The target is a phosphatase, or possibly one domain of it: MKKFLFDMDGVLFNWEGSFVPMYGDPARMPEEELKKAKQAISQTDFYENLEPLQEGIDLFCHLRTLGQVAILTSVGKYNSDAVAEQKRKALMKVFGYLPEFHYTKSSGEKAAYADKGILIDDRAKAVLPFRKAGGKAILFVGSKEEALKEIRKIA

The starting minibinder is: MLKYKSEMTDEEWEEYKEKFKEELEEIEKYNGKVTETELRYLAILLGLLQSDDPEIRAKTERKLRRILR

Structure prediction before any mutation:
Amino acid sequence: MKKFLFDMDGVLFNWEGSFVPMYGDPARMPEEELKKAKQAISQTDFYENLEPLQEGIDLFCHLRTLGQVAILTSVGKYNSDAVAEQKRKALMKVFGYLPEFHYTKSSGEKAAYADKGILIDDRAKAVLPFRKAGGKAILFVGSKEEALKEIRKIA
Amino acid sequence: MLKYKSEMTDEEWEEYKEKFKEELEEIEKYNGKVTETELRYLAILLGLLQSDDPEIRAKTERKLRRILR
């Protein structure tokens, strides 16, 4: 029975949909401004109120019928426990229960879970180190159908 | 809303691979090696950056940056 480790931001919840209207494209922000913005949102209810991404939610629910699912999300280094709590509340709101929940401070640290399940994440900086650590990872592109095709290739 | 092909044909892949060779090589240089399936998806996004629709171009650019950042 396979176990899947789901990222939250950009997979289950629309991080960019809330961030970009407030601050613009984070990839175009100067590093210091991005740091300040991330510090600011860590002190609000930003993560608790993110809109769900239906394709990712549907994938999560589908894979739960076939195997085990858990959350593996990065919460950053600013107010990490508070951000984790907001993320737990967001999961409760969508699912009506709290899935098995794990967090790290950075996306690269997810590689410590390389022997615990198959990572589903929308960022190369999470997926590639996870694979380098010997794990299997699926780059989530916003489509349940495409993710299932990739999952079927993992015997 | 962005519309992605669920599959790229092998013929489309050979065309896009050559058309975006330099871009795909640069992506792997800075991000590390990805699977062929991921390269095909990135190639679709690179094609969508050339759309006549500015909304599609903007959404595609943000999608690429999210993946690669």
């Amino acid at each position: 029975m396979k176990k899947f480790l789901f990222d939250m931001d950009g997979v289950l919840f629309n991080w960019e949909g809330s961030f970009v209207p407030m601050y613009g494209d984070p990839a175009r922000m100067p590093e210091e401004e991005l740091k300040k913005a991330k510090q600011a949102i860590s002190q609000t209810d930003f993560y608790e109120n993110l809109e769900p991404l239906q394709e990712g939610i549907d994938l999560f629910c589908h894979l739960r019928t076939l195997g085990q699912v858990a959350i593996l999300t990065s919460v950053g280094k600013y107010n990490s426990d508070a951000v984790a709590e907001q993320k737990r509340k967001a999961l409760m709101k969508v699912f009506g229960y709290l899935p098995e929940f794990h967090y790290t401070k950075s996306s690269g640290e997810k590689a410590a879970y390389a022997d615990k399940g198959i990572l589903i994440d929308d960022r190369a900086k999470a997926v590639l180190p996870f694979r380098k650590a010997g794990g299997k990872a699926i780059l989530f592109v916003g489509s349940k159908e495409e993710a299932l095709k990739e999952i079927r290739k993992i015997a | 809303m962005l519309k992605y092909k669920s599959e790229m044909t092998d013929e489309e892949w050979e065309e896009y691979k050559e058309k975006f060779k330099e871009e795909l090589e640069e992506i792997e240089k800075y991000n590390g090696k990805v699977t062929e399936t991921e390269l095909r998806y990135l190639a679709i996004l690179l094609g969508l950056l050339q759309s006549d629709d500015p909304e599609i171009r903007a959404k595609t650019e943000r999608k690429l940056r999210r993946i690669l950042r």

All structures and outcomes here are computed predictions, and none has been tested by experiment.

## Variant 1: Arg65Pro

Arg65Pro, in the binder's third helix, lowers predicted affinity. Arg65 forms a salt bridge with target Asp25 and rests against Ala27 and the like-charged Arg28. With proline, the binder cannot be placed on the target with confidence. Proline lacks the backbone NH that a helix uses for hydrogen bonding, so a disturbed helix may matter more than the lost side chain. The starting sequence remains the working design, the best so far and the base for the next edit.

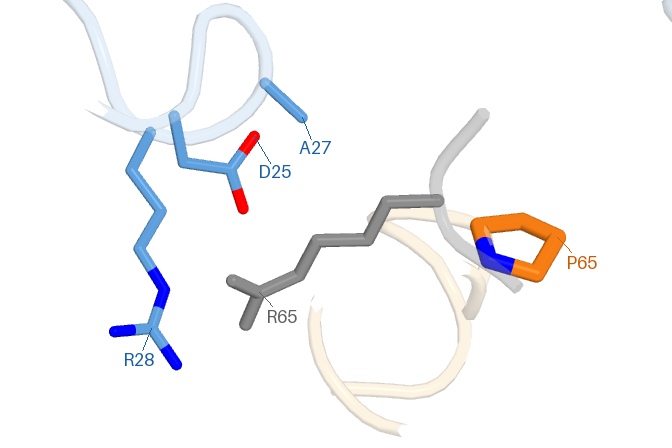
Arg65Pro laid onto the earlier pose, with the old side chain gray, the new one orange, and target Asp25, Ala27 and Arg28 blue. Here and below, any dashes link polar atoms that lie close in one sampled model; the description keeps to bonds found in a majority of the models.

## Variant 2: Arg66Gln

Arg66Gln, one position along the same helix, weakens modelled binding. Arg66 makes a salt bridge with target Asp122, hydrogen bonds to the Asp9 backbone, and lies against Glu16 and Arg123. The glutamine variant has no reliable pose. Despite nearby Arg123, this patch is largely acidic, and a shorter, uncharged side chain probably serves it poorly. Arg66 stays.

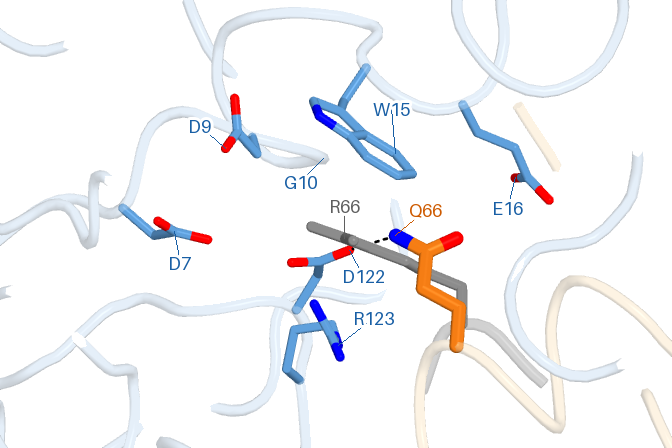
Arg66Gln among target residues including Asp9, Glu16, Asp122 and Arg123.

## Variant 3: Arg69Asn

Relative to the working design, Arg69Asn at the binder's C-terminus makes the predicted interaction stronger. Arg69 touches target Pro26 and Ala27, but its positive charge sits near the target's Lys38 and Arg123. Asn69 gives up that packing, keeps a backbone hydrogen bond to Arg123 and adds one to Lys125. Less repulsion or the added bond may help in this particular design, though neither need matter in every sequence. The edit is carried forward.

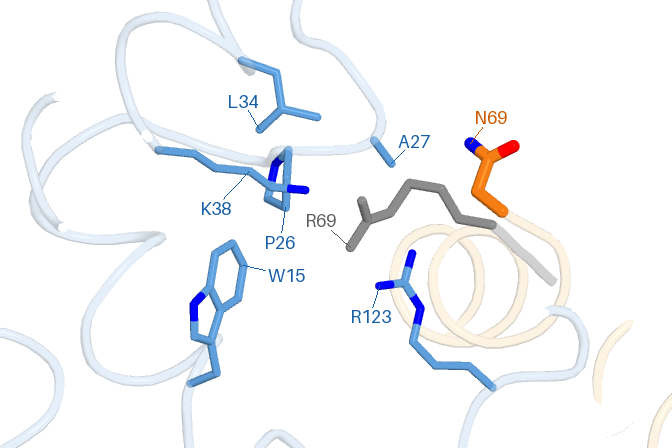
Arg69Asn with target residues including Pro26, Ala27, Lys38 and Arg123.

## Variant 4: Asn31Tyr

For computed binding, Asn31Tyr in the binder's first helix is detrimental. Asn31 only grazes target Leu128, yet with tyrosine the binder's position becomes uncertain. So light a contact does not explain the loss, and the working design keeps asparagine.

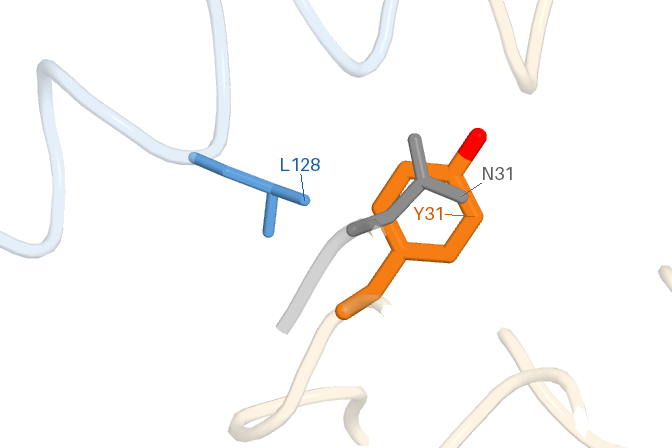
Asn31Tyr beside target Leu128.

## Variant 5: Ile67Arg

Here is what Ile67Arg, in the third helix, does to the binder: it sharply lowers predicted affinity. Ile67 sits against target Leu139, while its backbone hydrogen bonds to that of Ala124. No dependable complex emerges with arginine. A long, charged side chain probably suits this hydrophobic spot badly, and making room for it could also pull the backbones apart. The edit is dropped.

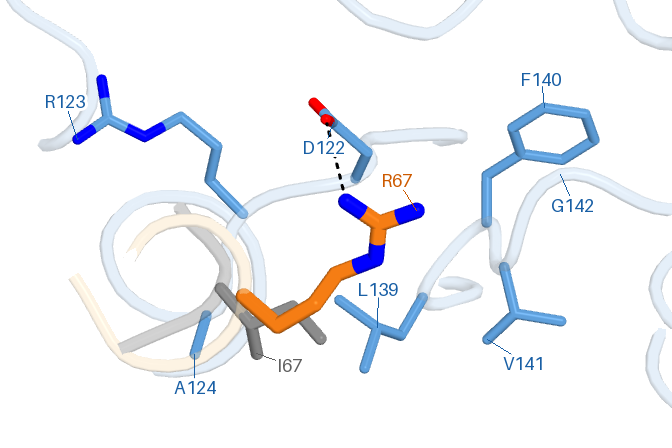
Ile67Arg with target Asp122 to Ala124 and Leu139 to Gly142.

## Variant 6: Asn31Thr

Asn31Thr, back in the binder's first helix, weakens predicted binding. Asparagine's faint contact with target Leu128 again gives way to an unsettled pose. Threonine is about as small as asparagine, so bulk alone cannot account for both this result and the tyrosine one. Asn31 stays.

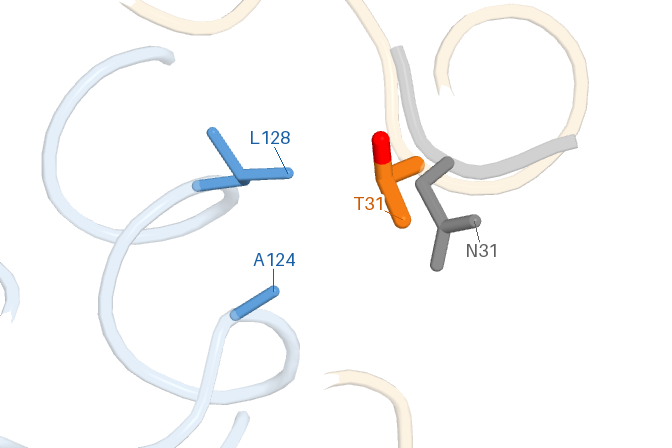
Asn31Thr near target Ala124 and Leu128.

## Variant 7: Arg62Met

Compared with the working design, Arg62Met in the third helix makes the modelled interaction neither clearly stronger nor weaker. Arg62 lies against target Val20 and Asp25, whereas methionine touches only Val20. Methionine can plausibly stand in for arginine's nonpolar stem, which suggests that the charge adds little here. With no clear gain, Arg62 is retained.

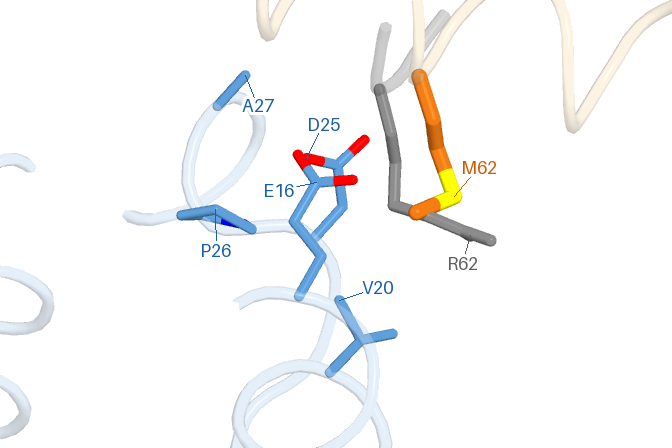
Arg62Met with target residues including Val20 and Asp25.

## Variant 8: Asn31Met

For predicted binding, Asn31Met in the first helix is detrimental. A flexible hydrophobic side chain might seem a better neighbour for target Leu128 than asparagine, but the binder again lacks a trustworthy placement. Aromatic, small branched and flexible replacements have all lost ground. Asparagine may support the binder's local shape, as it often does near helix ends, although the contacts cannot establish this. The working design is unchanged.

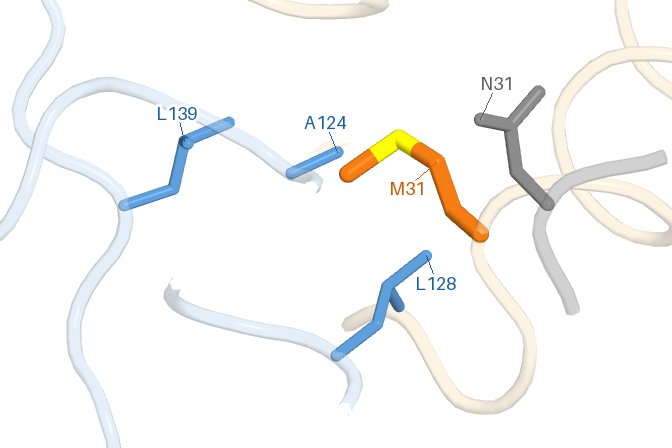
Asn31Met near target Ala124, Leu128 and Leu139.

## Variant 9: Val34Phe

Val34Phe, in the loop between the binder's first two helices, greatly raises predicted affinity. Valine touches only target Leu128. Phenylalanine keeps that contact and also reaches Ala124, about one turn away on the same target helix. The larger ring probably covers more of this nonpolar surface and shields it from water. Phe34 joins Asn69 in the working design.

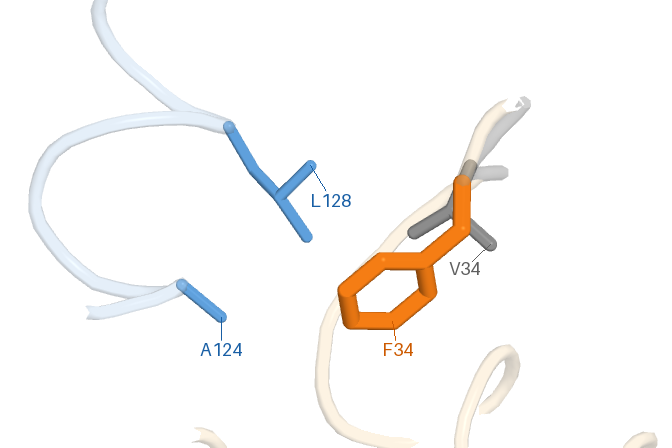
Val34Phe beside target Ala124 and Leu128.

## Variant 10: Lys33Gly

Lys33Gly, in the same binder loop, leaves computed binding about as it is. Lysine only brushes target Leu128 and Arg131, while glycine makes a backbone hydrogen bond to Arg131. The lysine side chain appears dispensable, and glycine's extra flexibility may offset whatever the new bond offers. The edit is not kept.

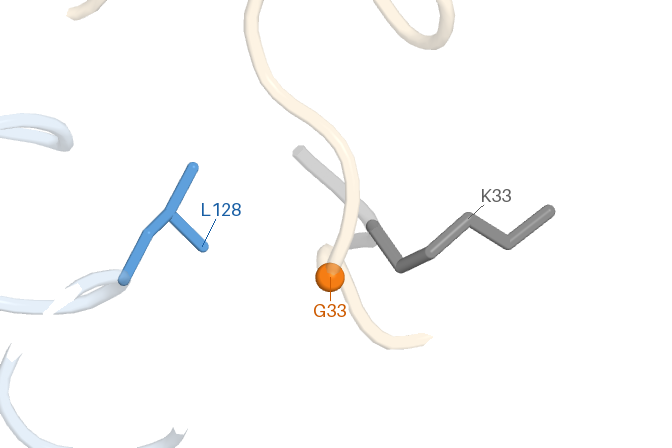
Lys33Gly near target Leu128.

## Variant 11: Arg65His

Relative to the working design, Arg65His in the third helix leaves the predicted interaction about equally strong. Histidine rests on target Pro26 and Ala27, giving up both the salt bridge to Asp25 and the unfavorable approach to Arg28. Meanwhile, binder Arg62 forms its own salt bridge with Asp25, which may compensate. This tolerance supports the idea that proline's problem here lies in the backbone. Arg65 stays.

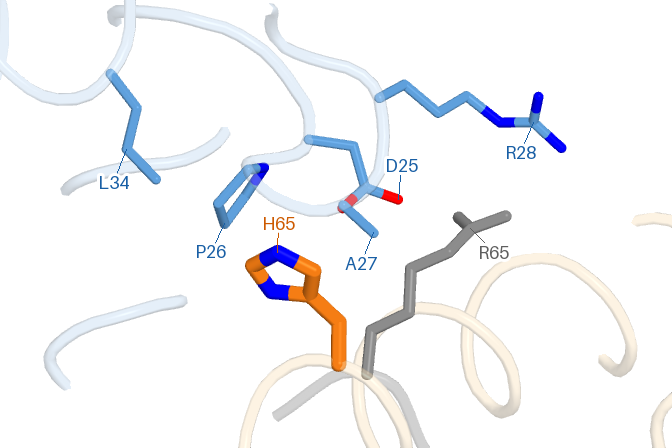
Arg65His with target Asp25 to Arg28 and Leu34.

## Variant 12: Glu38Lys

For modelled binding, Glu38Lys in the binder's second helix is severely detrimental. Glu38 forms a salt bridge with target Arg131 and leans on Leu139. With lysine, the prediction finds no convincing bound arrangement. Reversing the charge most likely turns attraction to Arg131 into repulsion. Glu38 is retained.

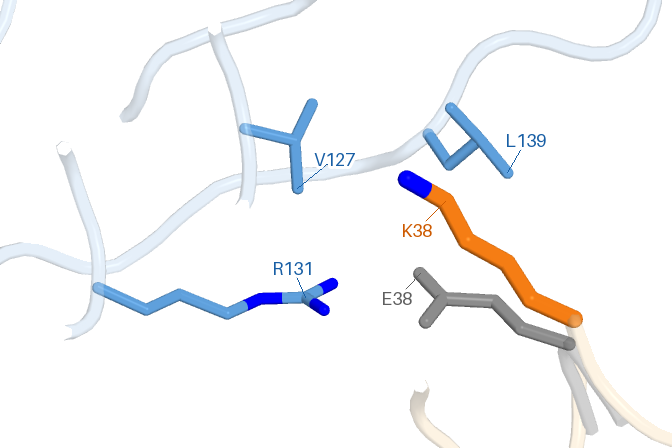
Glu38Lys laid onto the earlier pose, with target Val127, Arg131 and Leu139.

## Variant 13: Tyr4Phe

Tyr4Phe, in the binder's N-terminal loop, keeps predicted affinity roughly unchanged. In the working design, Tyr4 lies against target Val141, Ser143 and Glu146. Phenylalanine lacks only the hydroxyl, yet holds no consistent contact with the target. Since losing them costs so little, tyrosine's contacts probably contribute only modestly. The edit is set aside.

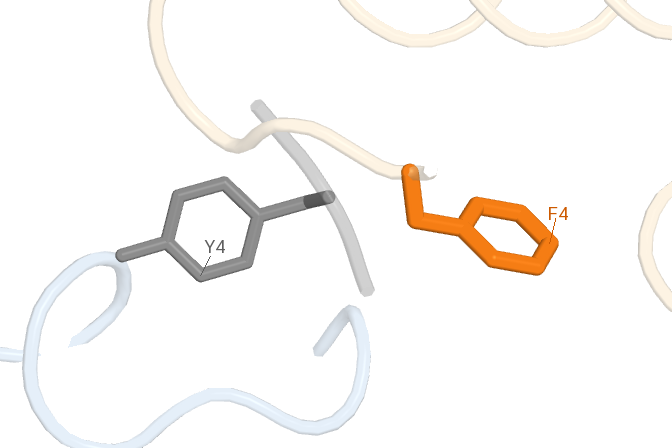
Tyr4Phe with the old binder laid onto the new pose and no target residue close enough to draw.

## Variant 14: Asn69Arg

Asn69Arg, which restores the binder's original C-terminal residue, leaves predicted binding much as it is. The backbone hydrogen bond to target Arg123 goes, and arginine touches Ala27 while bringing its charge near Arg123. Binder Tyr4 also loses contact with target Val141.

The contacts do not explain why asparagine's earlier advantage fades. The design now includes Phe34, which may make it less sensitive to its terminus. Asn69 stays.

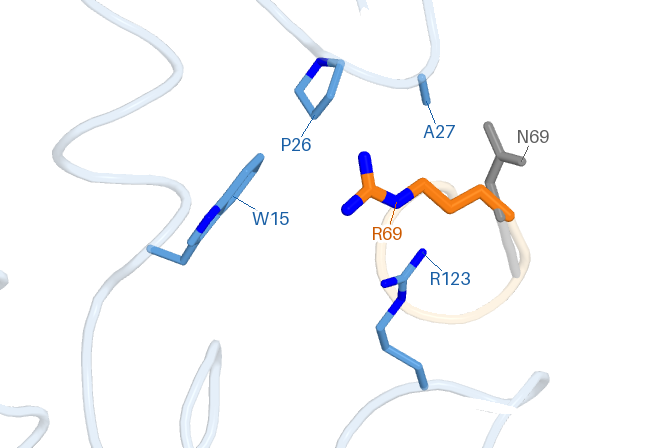
Asn69Arg with target Trp15, Pro26, Ala27 and Arg123.

## Variant 15: Lys5Pro

Compared with the working design, Lys5Pro in the N-terminal loop makes the predicted interaction much stronger. Lysine has no lasting contact, whereas proline settles against target Glu146. Binder Ser6 gains a backbone hydrogen bond to target Glu146 and contact with Lys149, and binder Thr37 recovers the hydrogen bond to target Glu150 seen in the starting design.

Proline restricts backbone motion and may hold this loop in a shape that fits the target helix. The same rigidity that can disturb a helix can be useful in a loop. Pro5 is carried forward.

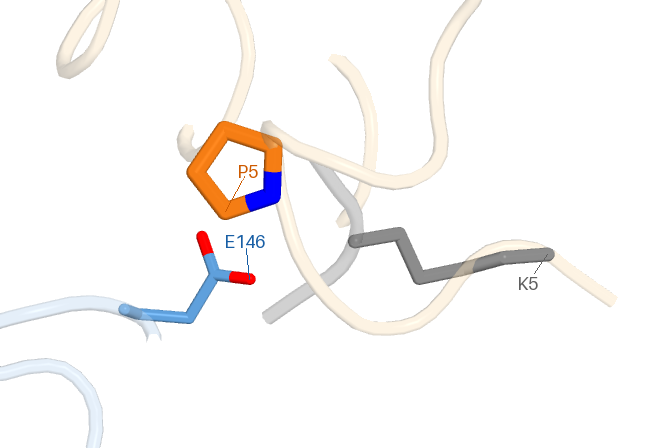
Lys5Pro beside target Glu146.

## Variant 16: Thr35Met

For computed binding, Thr35Met in the loop before the second helix is essentially neutral. Threonine scarcely reaches target Arg131, and methionine lies against it more fully. However, binder Thr37 loses its hydrogen bond to target Lys153, so gain and loss may cancel. Thr35 is retained.

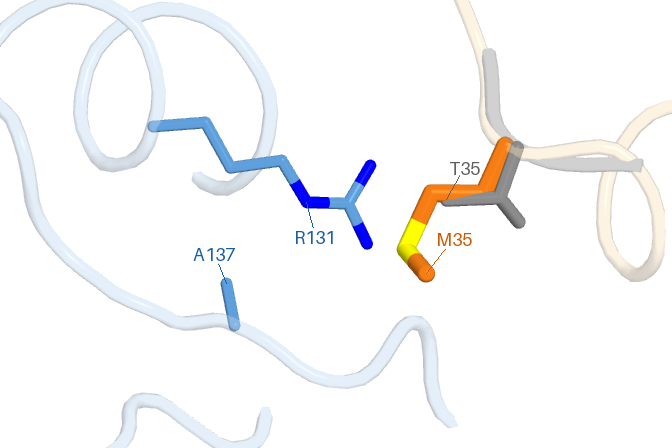
Thr35Met near target Arg131 and Ala137.

## What the predictions favor

The best design overall carries Arg69Asn, Val34Phe and Lys5Pro. It has a confidently modelled interface and is predicted to bind far better than the start.

Its sequence is: MLKYPSEMTDEEWEEYKEKFKEELEEIEKYNGKFTETELRYLAILLGLLQSDDPEIRAKTERKLRRILN

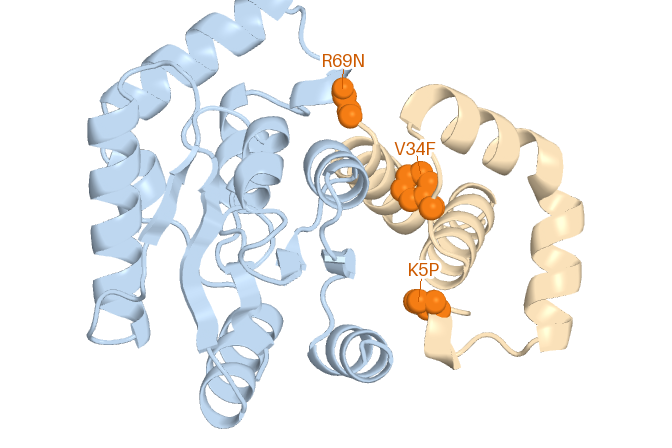
The final complex, with the target pale blue, the binder pale orange, and side chains that differ from the start as orange spheres.

The predictions favor nonpolar contact around target Ala124, Leu128 and Leu139, supplied by an aromatic ring at binder position 34 and isoleucine at 67. They also favor matched charges, with binder Glu38 facing target Arg131 and binder Arg66 reaching target Asp122. Proline is preferred at binder position 5, where it and Ser6 meet the target helix bearing Glu146 and Lys149.

Binder Thr37 hydrogen bonds to target Glu150 and Lys153, binder Tyr41 rests on target Val141, and binder Glu61 pairs with target Arg28, but no variant tests their importance. Binder positions 4, 33, 35, 62 and 65 each tolerate a replacement, and the advantage of an uncharged residue at 69 appears to depend on the rest of the design.

The predictions argue against a positive charge at binder position 38 or 67, against trading Arg66 for a shorter neutral side chain, and against proline at 65 in the third helix. They also favor leaving Asn31 in place, however little of the target it touches.